The target was a DUF4397 domain-containing protein from Actinomycetota. Its binding site combined a patch of strands, bearing both nonpolar and charged side chains, with a neighbouring helical turn and loops. A 92-residue minibinder lay against this site, mainly through its second and third helices. All structures and binding outcomes here came from computation, and none was measured.

Target sequence: MTVHDPEDSPAPLPDGSYDVFVVNADDLPTAGGSTTALDLTIVSGEHRAETFALTAPVRLGEPTDLIGLPATLTIDAGAPSVRIDR

Starting binder: SILEKIAAKLERILNIVEELAKDNEKVKVRAQIIKKLLKKSGGSKDELKFKAHMIKNFIENIKDKKLKEKIEKELKKNGLGEVLEEALKALQ

Each step edited the best design so far, called the parent sequence, and was compared with it. Edited positions always belong to the binder.

The first step put histidine in place of Lys63, and the design ranked higher. In this loop, lysine had only grazed the target's Asp85 and Arg86. Histidine lay against both and hydrogen-bonded to the backbone of Asp85, so the compact polar ring probably anchored the loop better than a flexible chain had. His63 was carried forward.

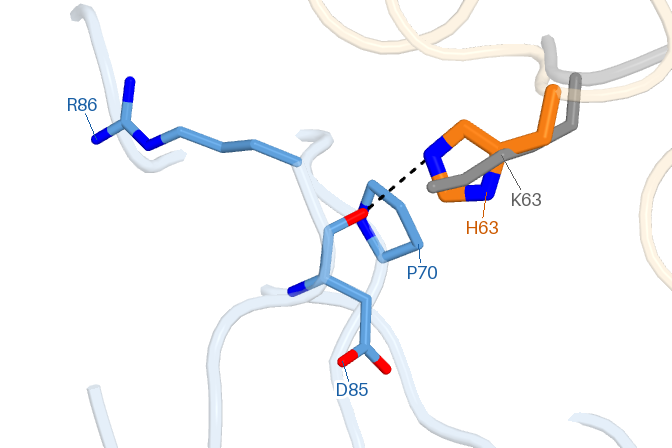
Histidine (orange) in place of Lys63 (gray), with the target's Pro70, Asp85 and Arg86 in blue. Dashes in these pictures mark polar contacts in a single prediction; the text follows the consensus of the predictions, so the two can differ.

Threonine in place of His53, on the third helix, was predicted to be harmful. It still touched the target's Thr64 and Ile67, but the binder's Asn57 lost contact with target Gly68, and its Asn61 with target Pro70. The smaller, branched side chain may have changed how the helix sat. His53 stayed.

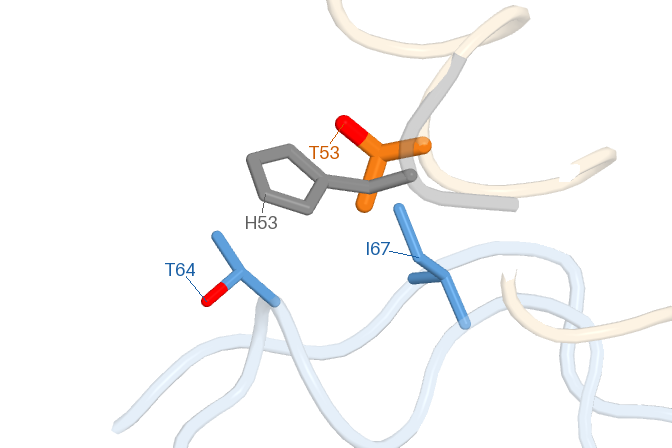
Threonine in place of His53, with the target's Thr64 and Ile67.

With leucine in place of Ile34, on the second helix, the design ranked far worse. Both isomers touched the target's Phe21, and binder Arg30 even gained a hydrogen bond to the backbone of target Val20. The contacts did not explain so large a drop, though the position of the side chain's branch may have mattered. Ile34 remained.

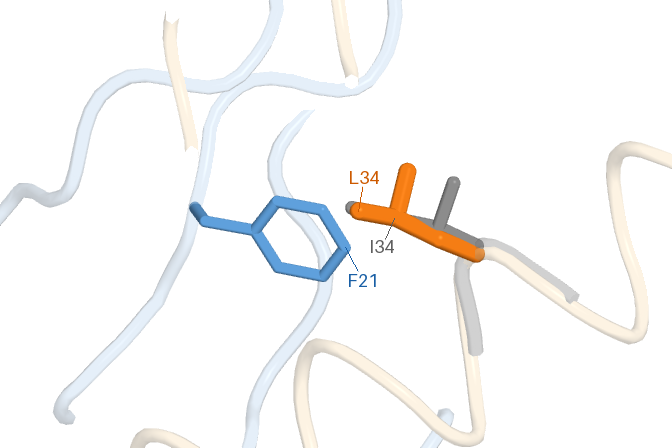
Leucine in place of Ile34, with the target's Phe21.

The next step combined alanine in place of Glu25 with isoleucine in place of Phe50, and it ranked lower. Alanine gave up a salt bridge to the target's Arg48. On the third helix, isoleucine reached target Ile67 but not Asn24, both of which phenylalanine had touched, and binder Asn57 again left target Gly68. Either edit could have been responsible, and neither was kept.

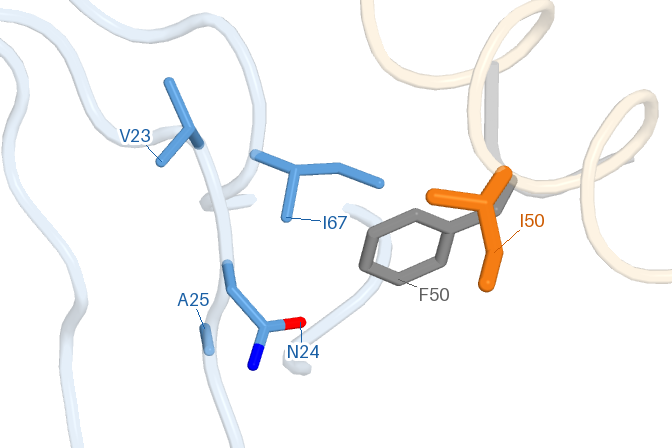
Isoleucine in place of Phe50, with the target's Val23, Asn24, Ala25 and Ile67.

Histidine in place of Leu37, together with tyrosine in place of Phe58, was predicted to be harmless. Histidine took over leucine's contact with the target's Val23. Tyrosine rested against target Phe21, whereas phenylalanine in the parent sequence had only brushed Gly68. The more polar pair was accommodated without benefit and was not adopted.

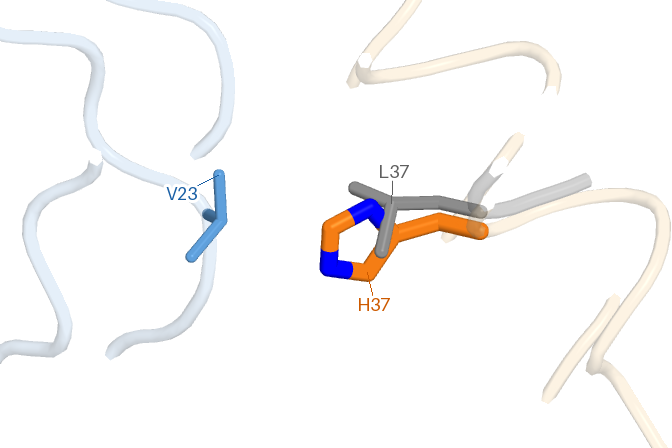
Histidine in place of Leu37, with the target's Val23.

Lysine in place of Phe50 and alanine in place of Val83 were together predicted to stabilize the complex. Lysine made only glancing contact with the target's Asn24 and Ile67, where the ring had been seated, and position 83, on the fifth helix, had no lasting target contact before or after. The contacts did not account for the gain, and neither edit could be credited alone. Both entered the parent sequence.

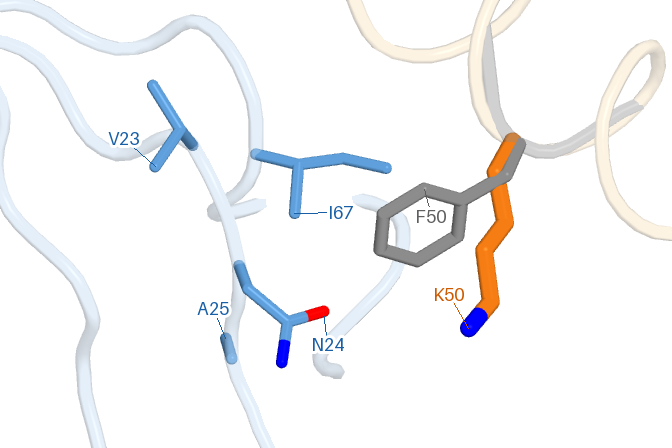
Lysine in place of Phe50, with the target's Val23, Asn24, Ala25 and Ile67.

Alanine in place of Met54 ranked worse. Methionine had spanned the target's Val23 and Ile67, while alanine reached only Ile67. Binder Val29 also parted from target Arg48, and binder His53 from Ile67. Binder Lys50 gained contacts, including a hydrogen bond to target Asn24 and a salt bridge to Asp26, but these apparently could not replace the lost nonpolar filling. Met54 was retained.

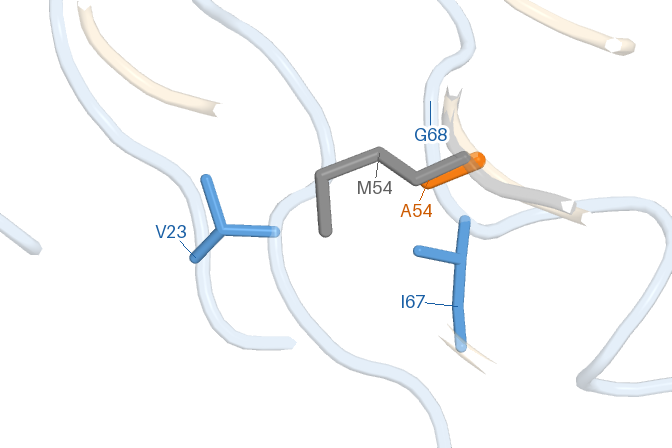
Alanine in place of Met54, with the target's Val23, Ile67 and Gly68.

Valine in place of Ile33 left the ranking about the same. The shorter side chain still met the target's Phe21 and Thr41, which suggested that a branched nonpolar residue of either size could serve. The parent sequence kept isoleucine.

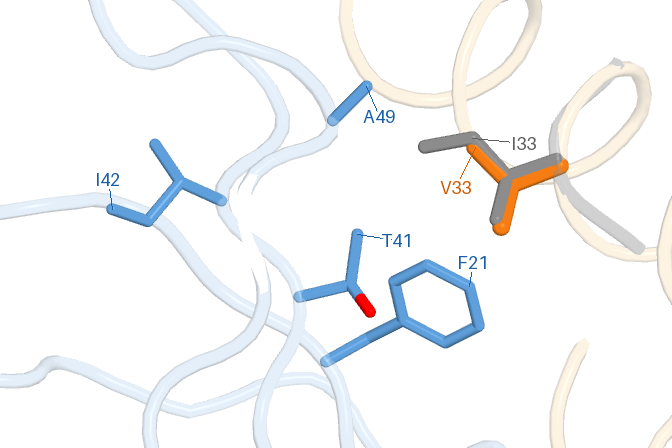
Valine in place of Ile33, with the target's Phe21, Thr41, Ile42 and Ala49.

Leucine in place of Asn57 was predicted to destabilize the complex greatly. From the third helix, asparagine had hydrogen-bonded to the backbone of the target's Thr64, Asp65 and Ile67. Leucine touched the whole stretch from Asp65 to Leu69 but could form no such bonds, and binder His53 lost target Ile67. Covering polar backbone groups without giving them partners is costly, which probably outweighed the broader contact. The edit was dropped.

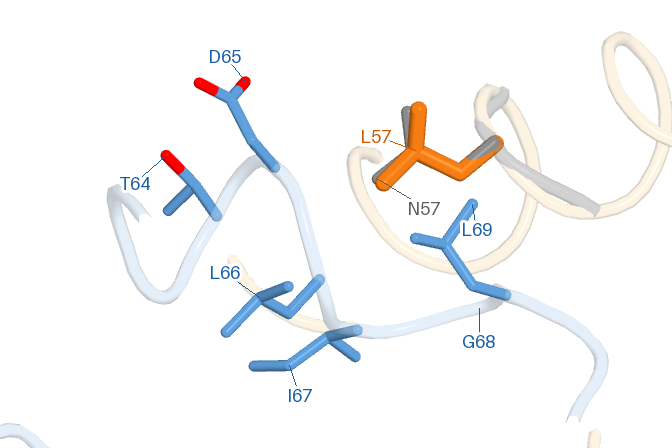
Leucine in place of Asn57, with target residues Thr64 through Leu69.

A step with tryptophan in place of Phe58 and arginine in place of Asn61 ranked far lower. Tryptophan, like phenylalanine, only skimmed the target's Gly68, and arginine kept target Leu69 but lost Pro70. Despite new contacts from binder Ile33 and Lys50, the salt bridges from binder Glu25 to target Arg48 and from binder Lys26 to target Asp19 disappeared. The added bulk may have shifted the binder, though the blame could not be divided. Both edits were discarded.

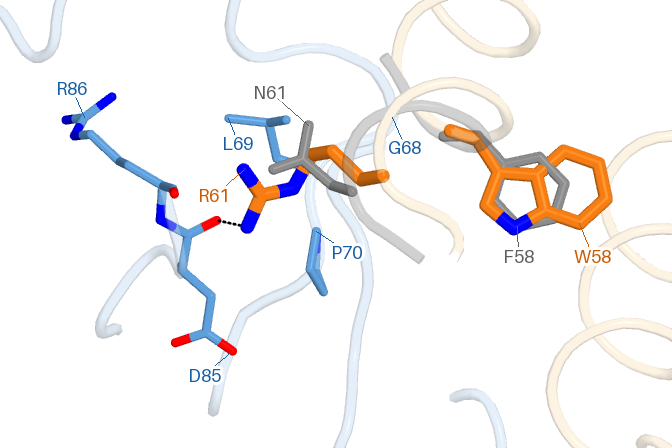
Tryptophan in place of Phe58 and arginine in place of Asn61, with the target's Gly68, Leu69, Pro70, Asp85 and Arg86.

Glutamine in place of Arg30, on the second helix, was predicted to be helpful. Arginine had lain against the target's Phe21 and Val43. Glutamine gave up Val43, kept Phe21 and hydrogen-bonded to the backbone of Gly68, while binder Ile33 gained target Ala49. The amide seemed to tie the helix to both the strand patch and the adjoining backbone. Gln30 joined the parent sequence.

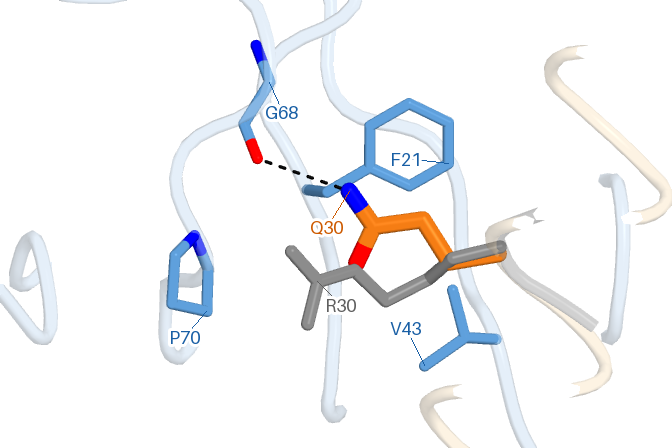
Glutamine in place of Arg30, with the target's Phe21, Val43, Gly68 and Pro70.

The ranking hardly moved with arginine in place of His53 and histidine in place of Asn61. Arginine preserved the contacts with the target's Thr64 and Ile67, and histidine held Leu69 while trading Pro70 for Arg86. Binder Lys50 gained a hydrogen bond to target Asn24, and binder Asn57 lost its bond to target Asp65. These shifts may have offset one another, and the pair was set aside.

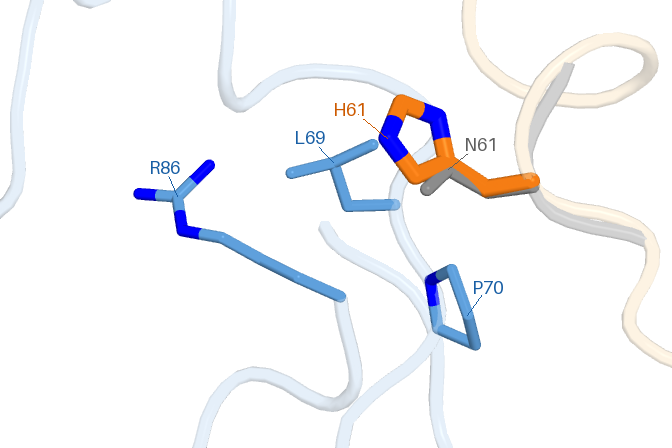
Histidine in place of Asn61, with the target's Leu69, Pro70 and Arg86.

Glycine in place of Lys50 was predicted to be harmless. Both residues were only marginally in contact with the target's Ile67. Since the entire side chain could go, lysine's charge was unlikely to explain the earlier gain. Lys50 stayed.

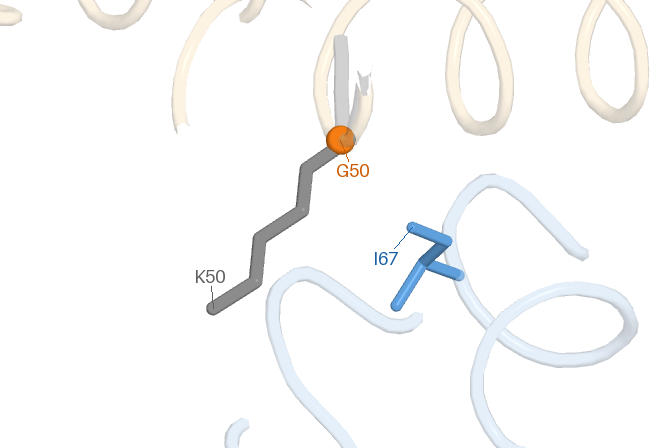
Glycine in place of Lys50, with the target's Ile67.

Aspartate in place of Asn57 ranked far worse. It still touched the target's Ile67 and Gly68, but the backbone hydrogen bonds vanished, as did the contacts of binder Ile33 with target Ala49 and binder His53 with Ile67. Aspartate has nearly asparagine's shape, yet its charged carboxylate cannot donate hydrogen bonds. Taken with the leucine result, this pointed to the donating amide as the key feature, and Asn57 was kept.

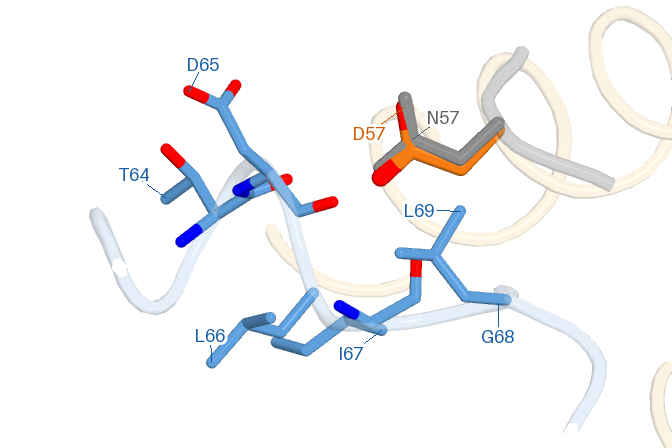
Aspartate in place of Asn57, with target residues Thr64 through Leu69.

Leucine in place of Lys26, paired with glutamate in place of Gln30, was predicted to be harmful. Leucine still met the target's Asp19 and Val43 but could not form the salt bridge to Asp19. Glutamate touched target Phe21 and Val43 without bonding to Gly68, and binder Ile33 lost target Ala49. Each edit removed a polar link, so their effects could not be separated. Neither was carried forward.

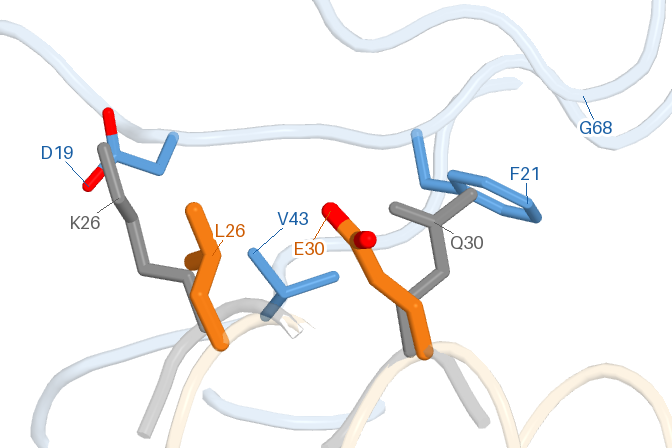
Leucine in place of Lys26 and glutamate in place of Gln30, with the target's Asp19, Phe21, Val43 and Gly68.

The design ranked far lower with asparagine in place of Gln30 and methionine in place of Leu37. Methionine maintained the contact with the target's Val23. Asparagine kept target Phe21 but, perhaps being too short, missed the bond to Gly68. Binder Met54 and Phe58 gained Phe21, while binder Ile33 lost Phe21 and Ala49 and binder Asn57 lost its bond to target Asp65. This rearrangement could not be traced to one edit, and both were dropped.

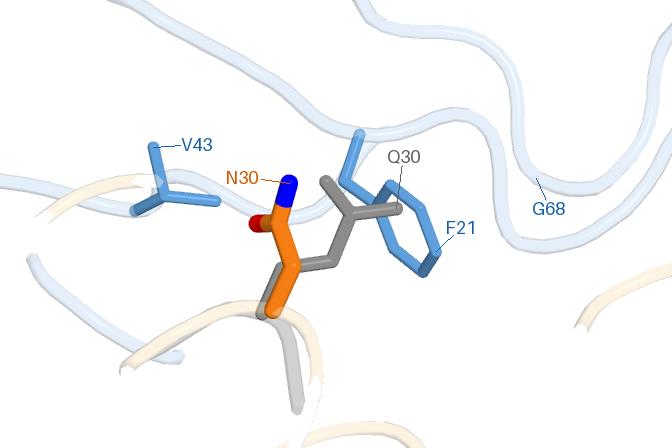
Asparagine in place of Gln30, with the target's Phe21, Val43 and Gly68.

Glutamate in place of Gln32 and threonine in place of Ile33 together ranked worse. Position 32 had no persistent target contact in either form. Threonine retained the target's Phe21 and Thr41 but not Ala49. Binder Glu25 gained target Ser44, while binder Val29 left Arg48 and binder His53 left Ile67. Because similarly sized valine had been tolerated earlier, threonine's polarity was a plausible cause, though the new charge could also have contributed. The parent sequence stood.

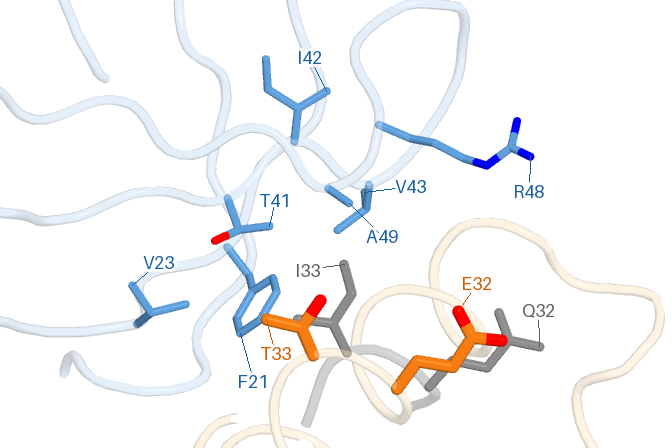
Glutamate in place of Gln32 and threonine in place of Ile33, with the target's Phe21, Val23, Thr41, Val43, Arg48 and Ala49.

Phenylalanine in place of Asn61 ranked about level with the parent sequence. The ring kept the target's Leu69 and Pro70 and added Arg86. Extra contact at this end of the third helix brought no predicted benefit, so Asn61 remained.

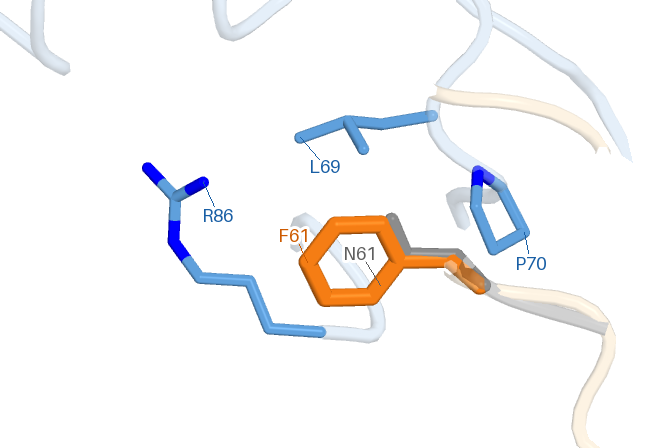
Phenylalanine in place of Asn61, with the target's Leu69, Pro70 and Arg86.

Isoleucine in place of Gln30 was predicted to destabilize the complex. It lay against the target's Phe21 and Val43 but could not hydrogen-bond to Gly68. Binder Met54 gained Gly68, and binder Ile33 lost target Ala49. Arginine, glutamate and asparagine had also lacked the Gly68 bond, suggesting that glutamine supplied the needed combination of reach and amide chemistry. Gln30 was retained.

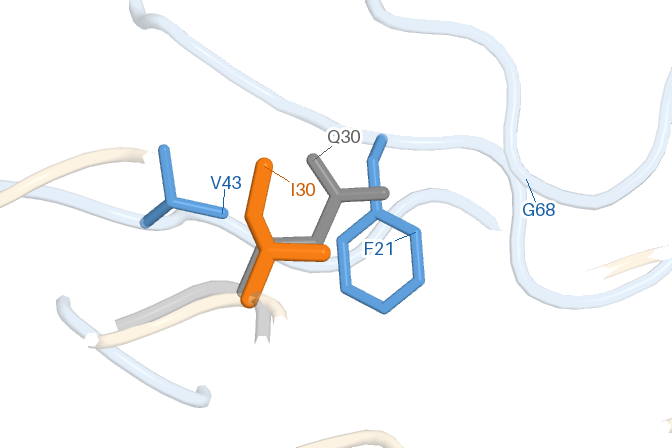
Isoleucine in place of Gln30, with the target's Phe21, Val43 and Gly68.

The best design overall therefore carried glutamine in place of Arg30, lysine in place of Phe50, histidine in place of Lys63 and alanine in place of Val83. It ranked far better than the starting binder, and its interface was predicted with confidence.

Final binder: SILEKIAAKLERILNIVEELAKDNEKVKVQAQIIKKLLKKSGGSKDELKKKAHMIKNFIENIHDKKLKEKIEKELKKNGLGEALEEALKALQ

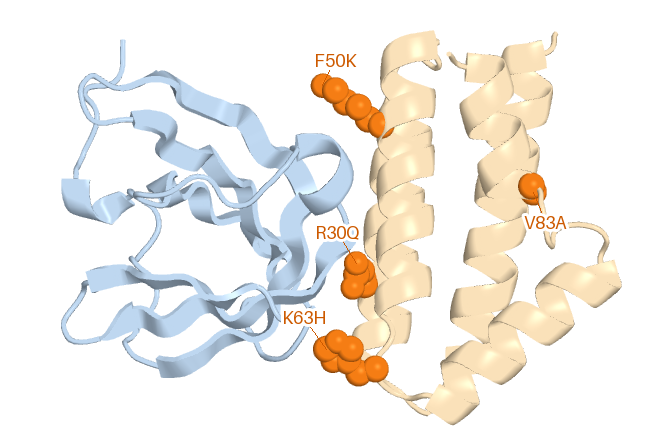
The whole final complex, with the target in pale blue, the binder in pale orange and the side chains that differ from the start as orange spheres.

Above all, the predictions favored side chains that hydrogen-bonded to the target's backbone: binder Asn57 to Thr64, Asp65 and Ile67, binder Gln30 to Gly68, and binder His63 to Asp85. They also favored nonpolar cover over the target's Phe21, Val23 and Ile67, with isoleucine or valine at binder position 33, isoleucine at 34 and methionine at 54. Binder Glu25 and Lys26 seemed worth keeping opposite target Arg48 and Asp19, although they were only edited alongside other positions. Binder positions 50 and 61 allowed more variety.

The predictions argued against nonpolar or acidic replacements for Asn57 and Gln30, leucine at 34, threonine at 53 and alanine at 54. The combination of tryptophan at 58 and arginine at 61 also fared poorly. Touching more of this target did not by itself improve a design, and the modelled complexes did best when snug nonpolar contact came with polar partners for the target's backbone.